# A nanobody against a blue copper domain protein from Natrialbaceae

The surface this nanobody covers is an acidic loop and the neighbouring strands of a blue (type 1) copper domain-containing protein from Natrialbaceae. Every structure and binding effect described here is inferred by computation, and none has been observed in an experiment.

Target sequence: MTRDSAISRRTALKLTGGAAATALVAGCNDNGNGNGEDDDADAEPDGFEIEPGTEIEFDAQTPGWVGMEPAEIDGEENPTLILEEGEEYTMGWNEGDGAEHNIEIRDDGGDVVDDLQTEEVTEGGEDQFLTFEASSEMAAYVCDPHETTMNGDLVVE

Starting nanobody: QVQLQESGGGLVQAGGSLRLSCAASGISISINVLAWYRQTPGKQRERIAIITTSGITAYVDSVKGRFTISRDDAKNTMYLQMNSLIPEDTAVYYCNLRPAGIPGAEEFWGRGTQVTVSS

Predicted structure:
């Protein structure tokens, strides 16, 4: 299964949450994933480059992660984040909608990378922040209970 | 020329309600993230409510449950319903609009409207 999935619409989504979406070719991206060779070269992801060392914060809302920090992602739904390989970042949430949430980092097969996951809780805070060194296998940040709506892409370069 | 015009501010007794409006011209709000900020003298401007293009809302704790942000894309206007006002809500309120999904995009601000809550 390729990544495909791209341009598309970021959608995602596999059952396991995977990860993950450039029609240069006249736009045809359809099924996604798996067989495409089309390798979609990505259409430009509308991604936000995040400086190394940044603490990235979301508001955890069941219909989607809402960016809060840094200012470039404030208000963005499930923003695509572009990270630099080998650099350290912190990512998590303080405020939410009262439903149970966690945050975890997954690879493109939908598996949690390096045990980077928090417990499912109804209120955020310090224990809902992950500190990690970005690596190229990281493909998404996801809330496991709400993986079809609360998932965003990570692009490690 | 993008312009944002706030209205609906004024003096109100504690416990009362106000509804602020922000009408946009020169840009469509439909592709923008919208927010309300407020500022009291001597403090930095604080975002208190935000609504995404798909309608997801988030609020700071000090206003949760009392304030409701909404958008009416057909009228190119967003609103802030403020209930159960307390003197600490006294501030200048600004609307803010930023294109969604475009890193570095210019954001736009209204000129602000004063809300004063008397005790």
């Amino acid at each position: 299964m390729t990544r495909d999935s791209a341009i598309s619409r970021r959608t995602a989504l596999k059952l396991t949450g995977g990860a993950a979406a450039t029609a240069l070719v006249a736009g045809c991206n359809d099924n996604g994933n798996g067989n495409g060779e089309d390798d979609d070269a990505d259409a430009e992801p509308d991604g936000f480059e995040i400086e190394p060392g940044t603490e990235i914060e979301f508001d955890a809302q069941t219909p989607g992660w809402v960016g809060m920090e840094p200012a470039e992602i404030d208000g963005e739904e499930n923003p695509t984040l572009i990270l630099e390989e080998g650099e350290e970042y912190t990512m998590g949430w303080n405020e939410g909608d009262g439903a149970e949430h966690n945050i975890e980092i997954r690879d493109d097969g939908g598996d949690v990378v390096d045990d980077l996951q928090t417990e499912e809780v109804t209120e955020g805070g310090e224990d809902q922040f992950l500190t990690f060194e970005a690596s190229s296998e990281m493909a998404a940040y996801v809330c496991d209970p709400h993986e079809t709506t609360m998932n965003g892409d990570l692009v490690v370069e | 020329q993008v312009q944002l015009q706030e209205s609906g501010g004024g003096l109100v007794q504690a416990g009362g309600s106000l509804r602020l409006s922000c009408a946009a011209s020169g840009i469509s709000i439909s592709i923008n993230v919208l927010a309300w900020y407020r500022q009291t003298p001597g403090k930095q401007r604080e975002r208190i409510a935000i609504i995404t293009t798909s309608g997801i809302t988030a609020y700071v704790d000090s206003v949760k449950g009392r304030f409701t942000i909404s958008r009416d894309d057909a009228k190119n206007t967003m609103y802030l319903q403020m209930n159960s006002l307390i003197p600490e809500d006294t501030a200048v309120y600004y609307c803010n609009l930023r294109p969604a999904g475009i890193p570095g995009a210019e954001e736009f601000w209204g000129r602000g409207t004063q809300v004063t809550v008397s005790s």

Numbering runs sequentially along each chain, without an antibody scheme. The target's loop comprises Asp74, Gly75, Glu76 and Glu77, while its strands present Asp59, Gln61, Val66 and Met68. Each candidate mutates the nanobody and is compared with the reference, the best design so far, which initially is the starting sequence.

## The periphery of the CDR loops

The first candidate combines p.Ser54Phe and p.Ile102Thr, and it ranks far worse. In the reference, Ser54 in CDR2 hydrogen-bonds to the target's Glu77, while Ile102 in CDR3 only grazes the target's Phe48. The candidate has no reliable pose. Replacing a small hydroxyl with an aromatic ring beside a carboxylate is a plausible cause, though the two mutations cannot be separated.

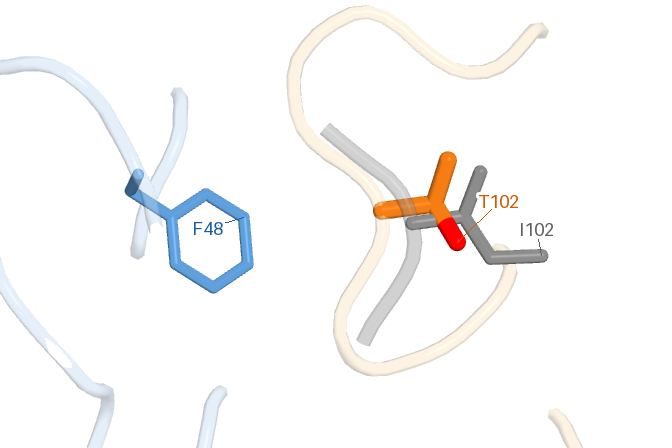
p.Ile102Thr near target Phe48, overlaid on the reference pose, with the old side chain gray, the new one orange and the target blue. Dashes in these pictures mark polar contacts in a single prediction; the discussion ignores those that don't recur across predictions.

With p.Ser28Ala and p.Asn32Ala, computed binding goes up. Neither CDR1 position touches the target consistently, before or after, and the only contact change is that the binder's Thr52 stops packing against target Glu77. The contacts do not explain the gain. Both alanines are carried into the new reference.

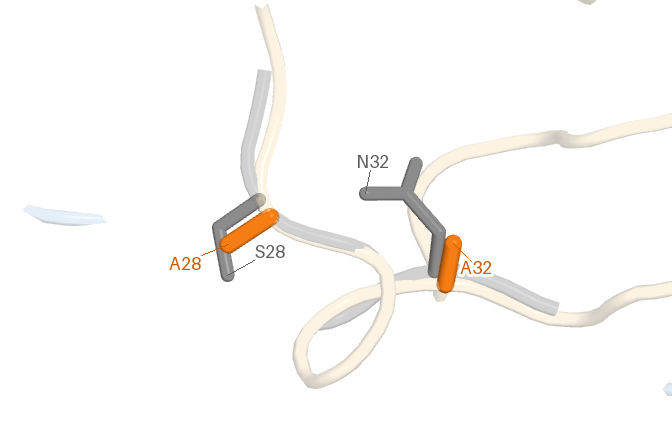
p.Ser28Ala and p.Asn32Ala, with no target residue near enough to draw.

## The strand face and the acidic loop

Introducing p.Ala58Ile gives a better predicted binder. Ala58 in CDR2 rests only on the target's Asp59, whereas isoleucine also reaches Gln61 and Val66. The pose shifts, so the binder's Ile50 leaves target Asp74 and Gly75, and its Asp61 moves away from the like-charged target Glu95. The larger nonpolar side chain probably fills space over the strands that alanine leaves empty. Ile58 joins the reference.

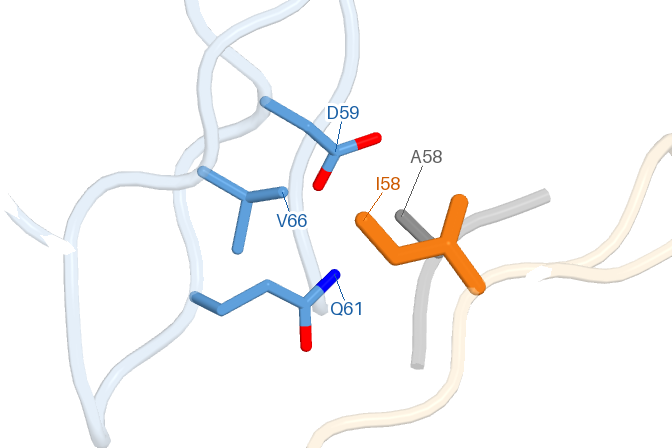
p.Ala58Ile against target Asp59, Gln61 and Val66.

The pair p.Arg98Ser and p.Gly101Ala makes predicted binding much weaker. In the reference, CDR3 holds the acidic loop through Arg98, which hydrogen-bonds to the backbone of target Asp74, and through the Gly101 backbone, which bonds to target Glu76. No dependable complex emerges for the candidate. Serine lacks arginine's reach and charge, which may account for this, but the alanine could contribute too.

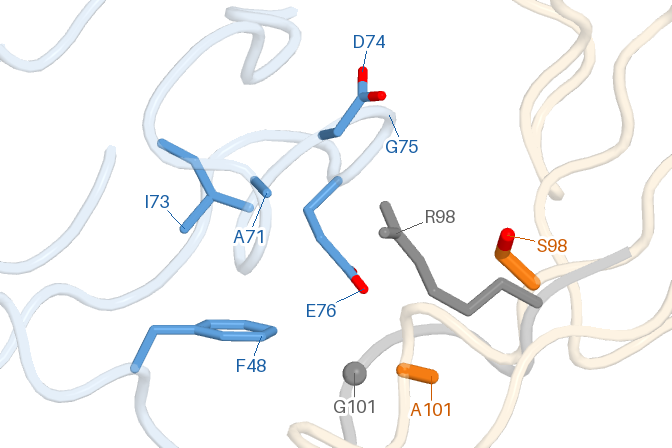
p.Arg98Ser and p.Gly101Ala on the reference pose, near target Asp74, Gly75 and Glu76.

Together, p.Ile56Leu and p.Gly101Asn are predicted to be helpful. Leu56 keeps isoleucine's packing on the target's Gln61, Pro63 and Val66 but lets go of Glu77. Asn101 preserves the backbone bond to target Glu76, so that bond does not require glycine. As the pose shifts, the binder's Ile50 returns to target Asp74 and Gly75, and Thr52 also settles on Gly75. A snugger fit on the loop may explain the gain, although neither mutation can claim it alone. Both enter the reference.

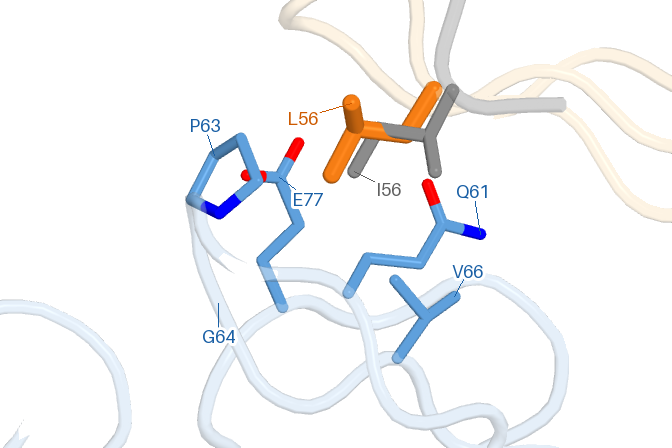
p.Ile56Leu among target Gln61, Pro63, Val66 and Glu77.

Combining p.Thr57Ala with p.Arg98Leu yields a far poorer predicted binder. In the current reference, the backbone of Thr57 hydrogen-bonds to target Gln61, and Arg98 forms a salt bridge with target Glu76 alongside its bond to the Asp74 backbone. The candidate finds no convincing pose. Alanine could in principle keep a backbone bond, while leucine can supply neither arginine interaction, so suspicion falls mainly on position 98.

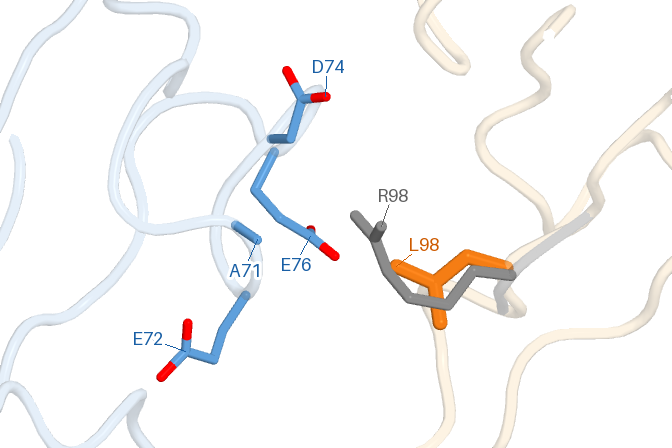
p.Arg98Leu on the reference pose, near target Ala71, Glu72, Asp74 and Glu76.

## Along CDR2

On its own, p.Thr57Leu ranks worse. The backbone bond to target Gln61 survives, but neighbouring binder residues rearrange: Thr52 loses its packing on target Val66 and Gly75, and Leu56 trades Gln61 for Glu77. Threonine may help hold CDR2 in shape, perhaps because its beta-branched side chain favors an extended backbone. The reference keeps Thr57.

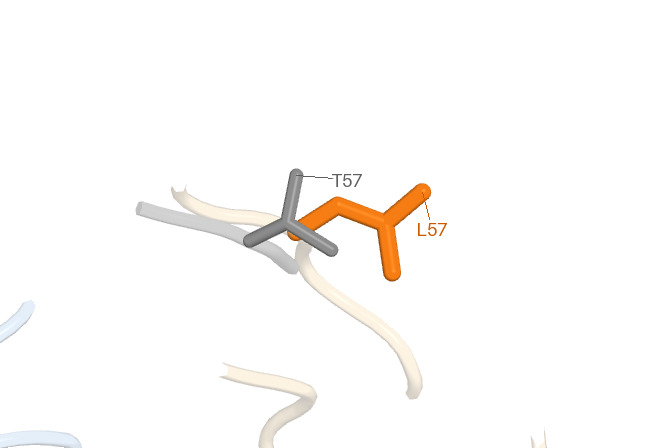
p.Thr57Leu, with no target residue close enough to show.

Computed binding goes down sharply with p.Ile58Arg. Ile58 now lies on the target's Asp59, Val66 and Met68. Arginine retains Asp59 and Met68 and gains a salt bridge to Asp74, but gives up Val66. The pose moves, breaking the backbone bonds from the binder's Ser54 to target Glu77 and from Thr57 to target Gln61, and Ile50 comes off target Gly75. Even on an acidic surface, a new salt bridge apparently cannot pay for disturbing this much of the fit.

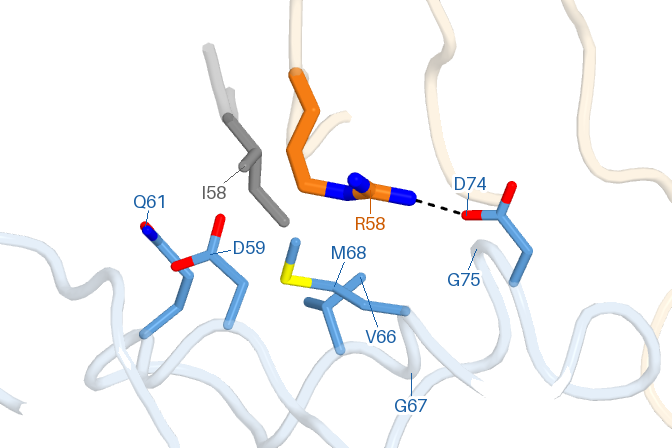
p.Ile58Arg with target Asp59, Val66, Met68 and Asp74.

The mutation p.Ser54Ala is predicted to be very harmful. Ser54 bonds to target Glu77 through both its backbone and its hydroxyl, and alanine keeps only the backbone bond. The pose also shifts, taking the binder's Leu56 off target Gln61. Since the mutation removes only the hydroxyl, this is good evidence that the group matters, and it fits the earlier result with phenylalanine.

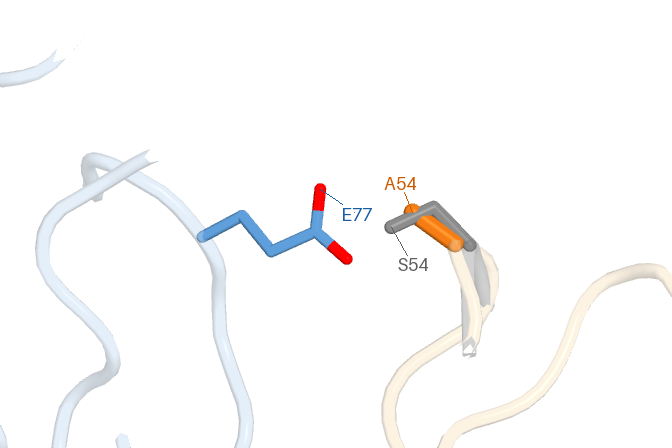
p.Ser54Ala beside target Glu77, with the reference binder laid onto the new pose.

## Around the acidic loop and Pro63

A candidate carrying p.Val33Tyr and p.Arg98Tyr ranks far worse. In the reference, Val33 of CDR1 sits against target Gly75, close to where Arg98 engages Asp74 and Glu76. No trustworthy pose is found with the tyrosines. They may crowd the loop, and they also remove the positive charge, so bulk and charge cannot be told apart here.

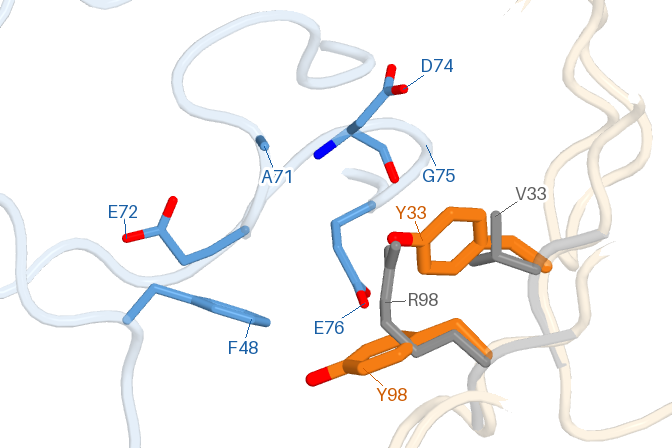
p.Val33Tyr and p.Arg98Tyr on the reference pose, near target Asp74, Gly75 and Glu76.

Pairing p.Leu56Met with p.Ile102Leu leaves predicted binding much weaker. Methionine keeps leucine's contacts with target Gln61, Pro63 and Val66, and adds Gly64 and Glu77. The pose shifts, and position 102 goes from brushing the target's Gly17 and Phe48 to brushing Ala12 and Leu13. The contacts offer no clear reason for so large a drop, but they show that touching more residues need not improve a design.

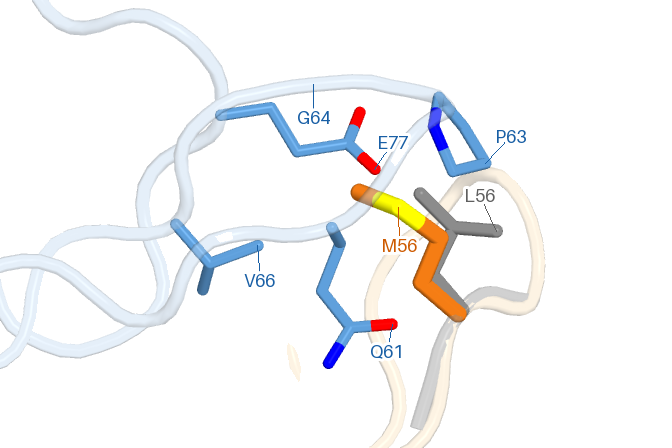
p.Leu56Met near target Gln61, Pro63, Gly64, Val66 and Glu77, with the reference binder laid onto the new pose.

With p.Arg98Pro alone, the design is a much poorer predicted binder. Proline can make neither the bond to the target's Asp74 backbone nor the salt bridge to Glu76, and no reliable pose remains. This isolates position 98, with the caveat that proline may also distort the base of CDR3.

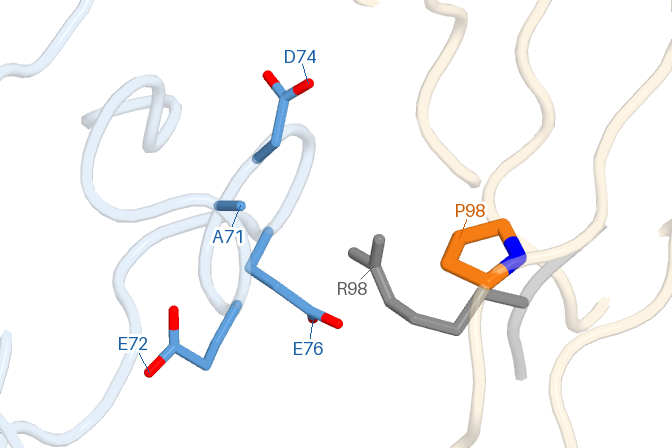
p.Arg98Pro on the reference pose, near target Asp74 and Glu76.

When p.Thr53Tyr accompanies p.Arg98His, computed binding goes down steeply. Thr53 in CDR2 makes only glancing contact with target Glu77 in the reference, and the candidate cannot be placed with confidence. Histidine is shorter than arginine and mostly neutral at physiological pH, so it is unlikely to span target Asp74 and Glu76. The tyrosine's share is unknown.

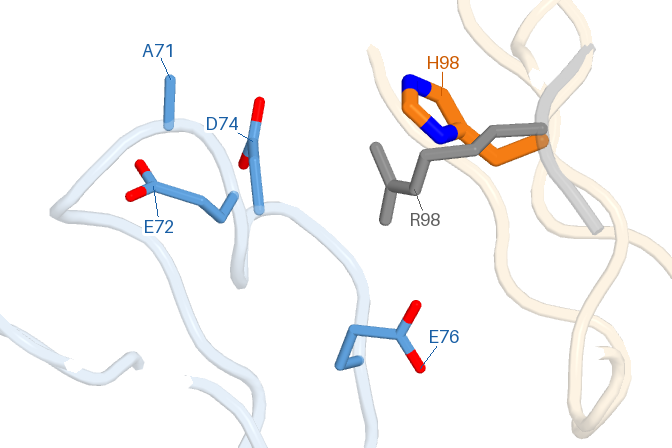
p.Arg98His on the reference pose, with target Ala71, Glu72, Asp74 and Glu76.

The combination of p.Arg98Tyr and p.Ile102Leu is predicted to be strongly harmful. It replaces the arginine that grips target Asp74 and Glu76, along with the isoleucine that skims Gly17 and Phe48, and no credible pose results. Losing the arginine is the simplest explanation, although Leu102 also appears in another poorly ranked candidate and cannot be cleared.

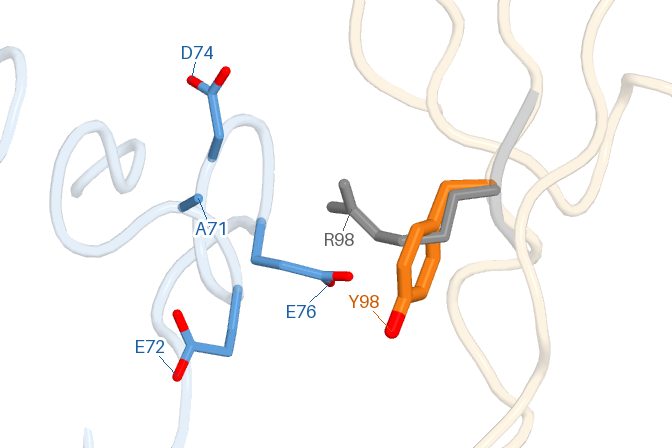
p.Arg98Tyr on the reference pose, facing target Asp74 and Glu76.

## Where CDR2 meets Val66

Putting p.Thr52Lys together with p.Thr57Leu gives a candidate that ranks far worse. In the reference, Thr52 nestles among the target's Val66, Gly75 and Glu77 and hydrogen-bonds to Glu77, while the Thr57 backbone bonds to Gln61. Leu57 alone costs less and still yields a pose, whereas this pair has no reliable one. Lysine therefore probably adds damage, being too long for the space despite its complementary charge.

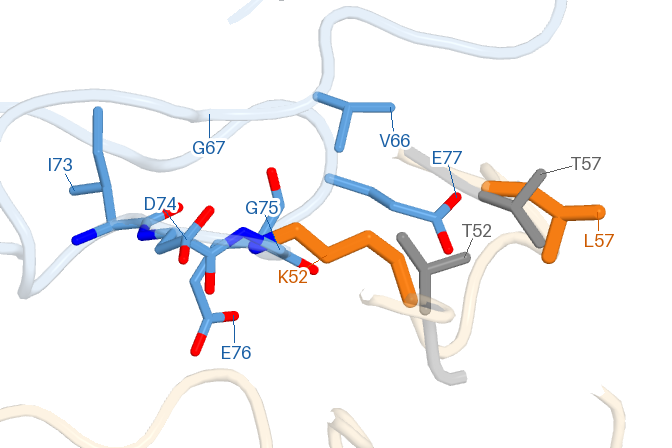
p.Thr52Lys and p.Thr57Leu on the reference pose, near target Val66, Gly75 and Glu77.

Predicted binding is far weaker with p.Ile58Asp, for which no dependable complex is found. Aspartate replaces nonpolar packing on the target's Val66 and Met68 with a negative charge next to Asp59. Repulsion may contribute, but arginine also fares badly here, so the shared lesson seems to be that this patch prefers a nonpolar side chain.

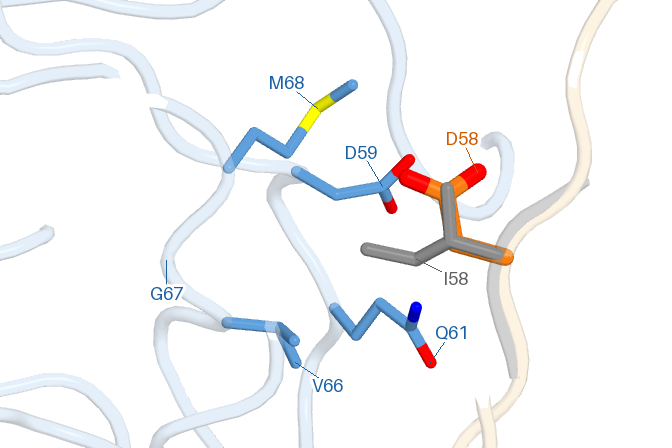
p.Ile58Asp on the reference pose, over target Asp59, Val66 and Met68.

## The whole interface

The best design carries p.Ser28Ala, p.Asn32Ala, p.Ile56Leu, p.Ala58Ile and p.Gly101Asn. It ranks far better than the start, and its interface is predicted with confidence.

Final nanobody: QVQLQESGGGLVQAGGSLRLSCAASGIAISIAVLAWYRQTPGKQRERIAIITTSGLTIYVDSVKGRFTISRDDAKNTMYLQMNSLIPEDTAVYYCNLRPANIPGAEEFWGRGTQVTVSS

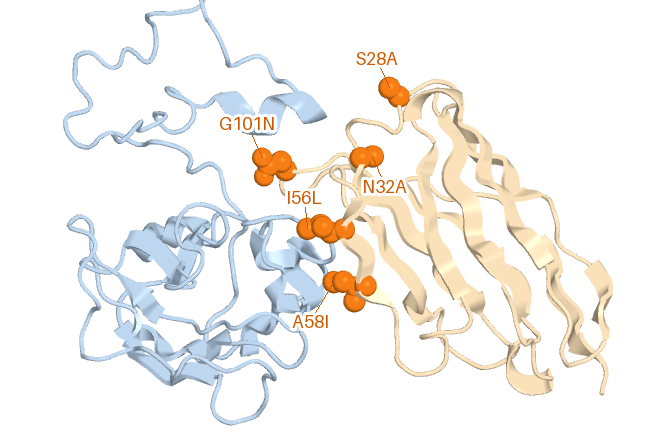
The final complex, with the target pale blue, the nanobody pale orange and the mutated side chains as orange spheres.

On the acidic loop, the predictions favor precisely placed hydrogen-bond donors. The binder's Arg98 engages target Asp74 and Glu76, and every candidate lacking it ranks far worse. Small hydroxyl side chains at 52 and 54 suit target Glu77, while the Asn101 backbone bonds to Glu76.

Over the strands and Pro63, they favor branched nonpolar side chains: Ile58 on target Asp59, Val66 and Met68, and Leu56 on Gln61, Pro63 and Val66, with threonine between them at 57. The binder's Val33, Ile50 and Pro103 add packing, and its framework residues Arg47 and Lys64 form salt bridges with target Asp74 and Glu95, though none of these is tested individually.

The predictions argue against replacing Arg98, removing the Ser54 hydroxyl, putting either charge at 58, or placing long side chains at 52 and 57. This acidic target appears to reward positive charge only where it fits without displacing the surrounding packing and backbone bonds.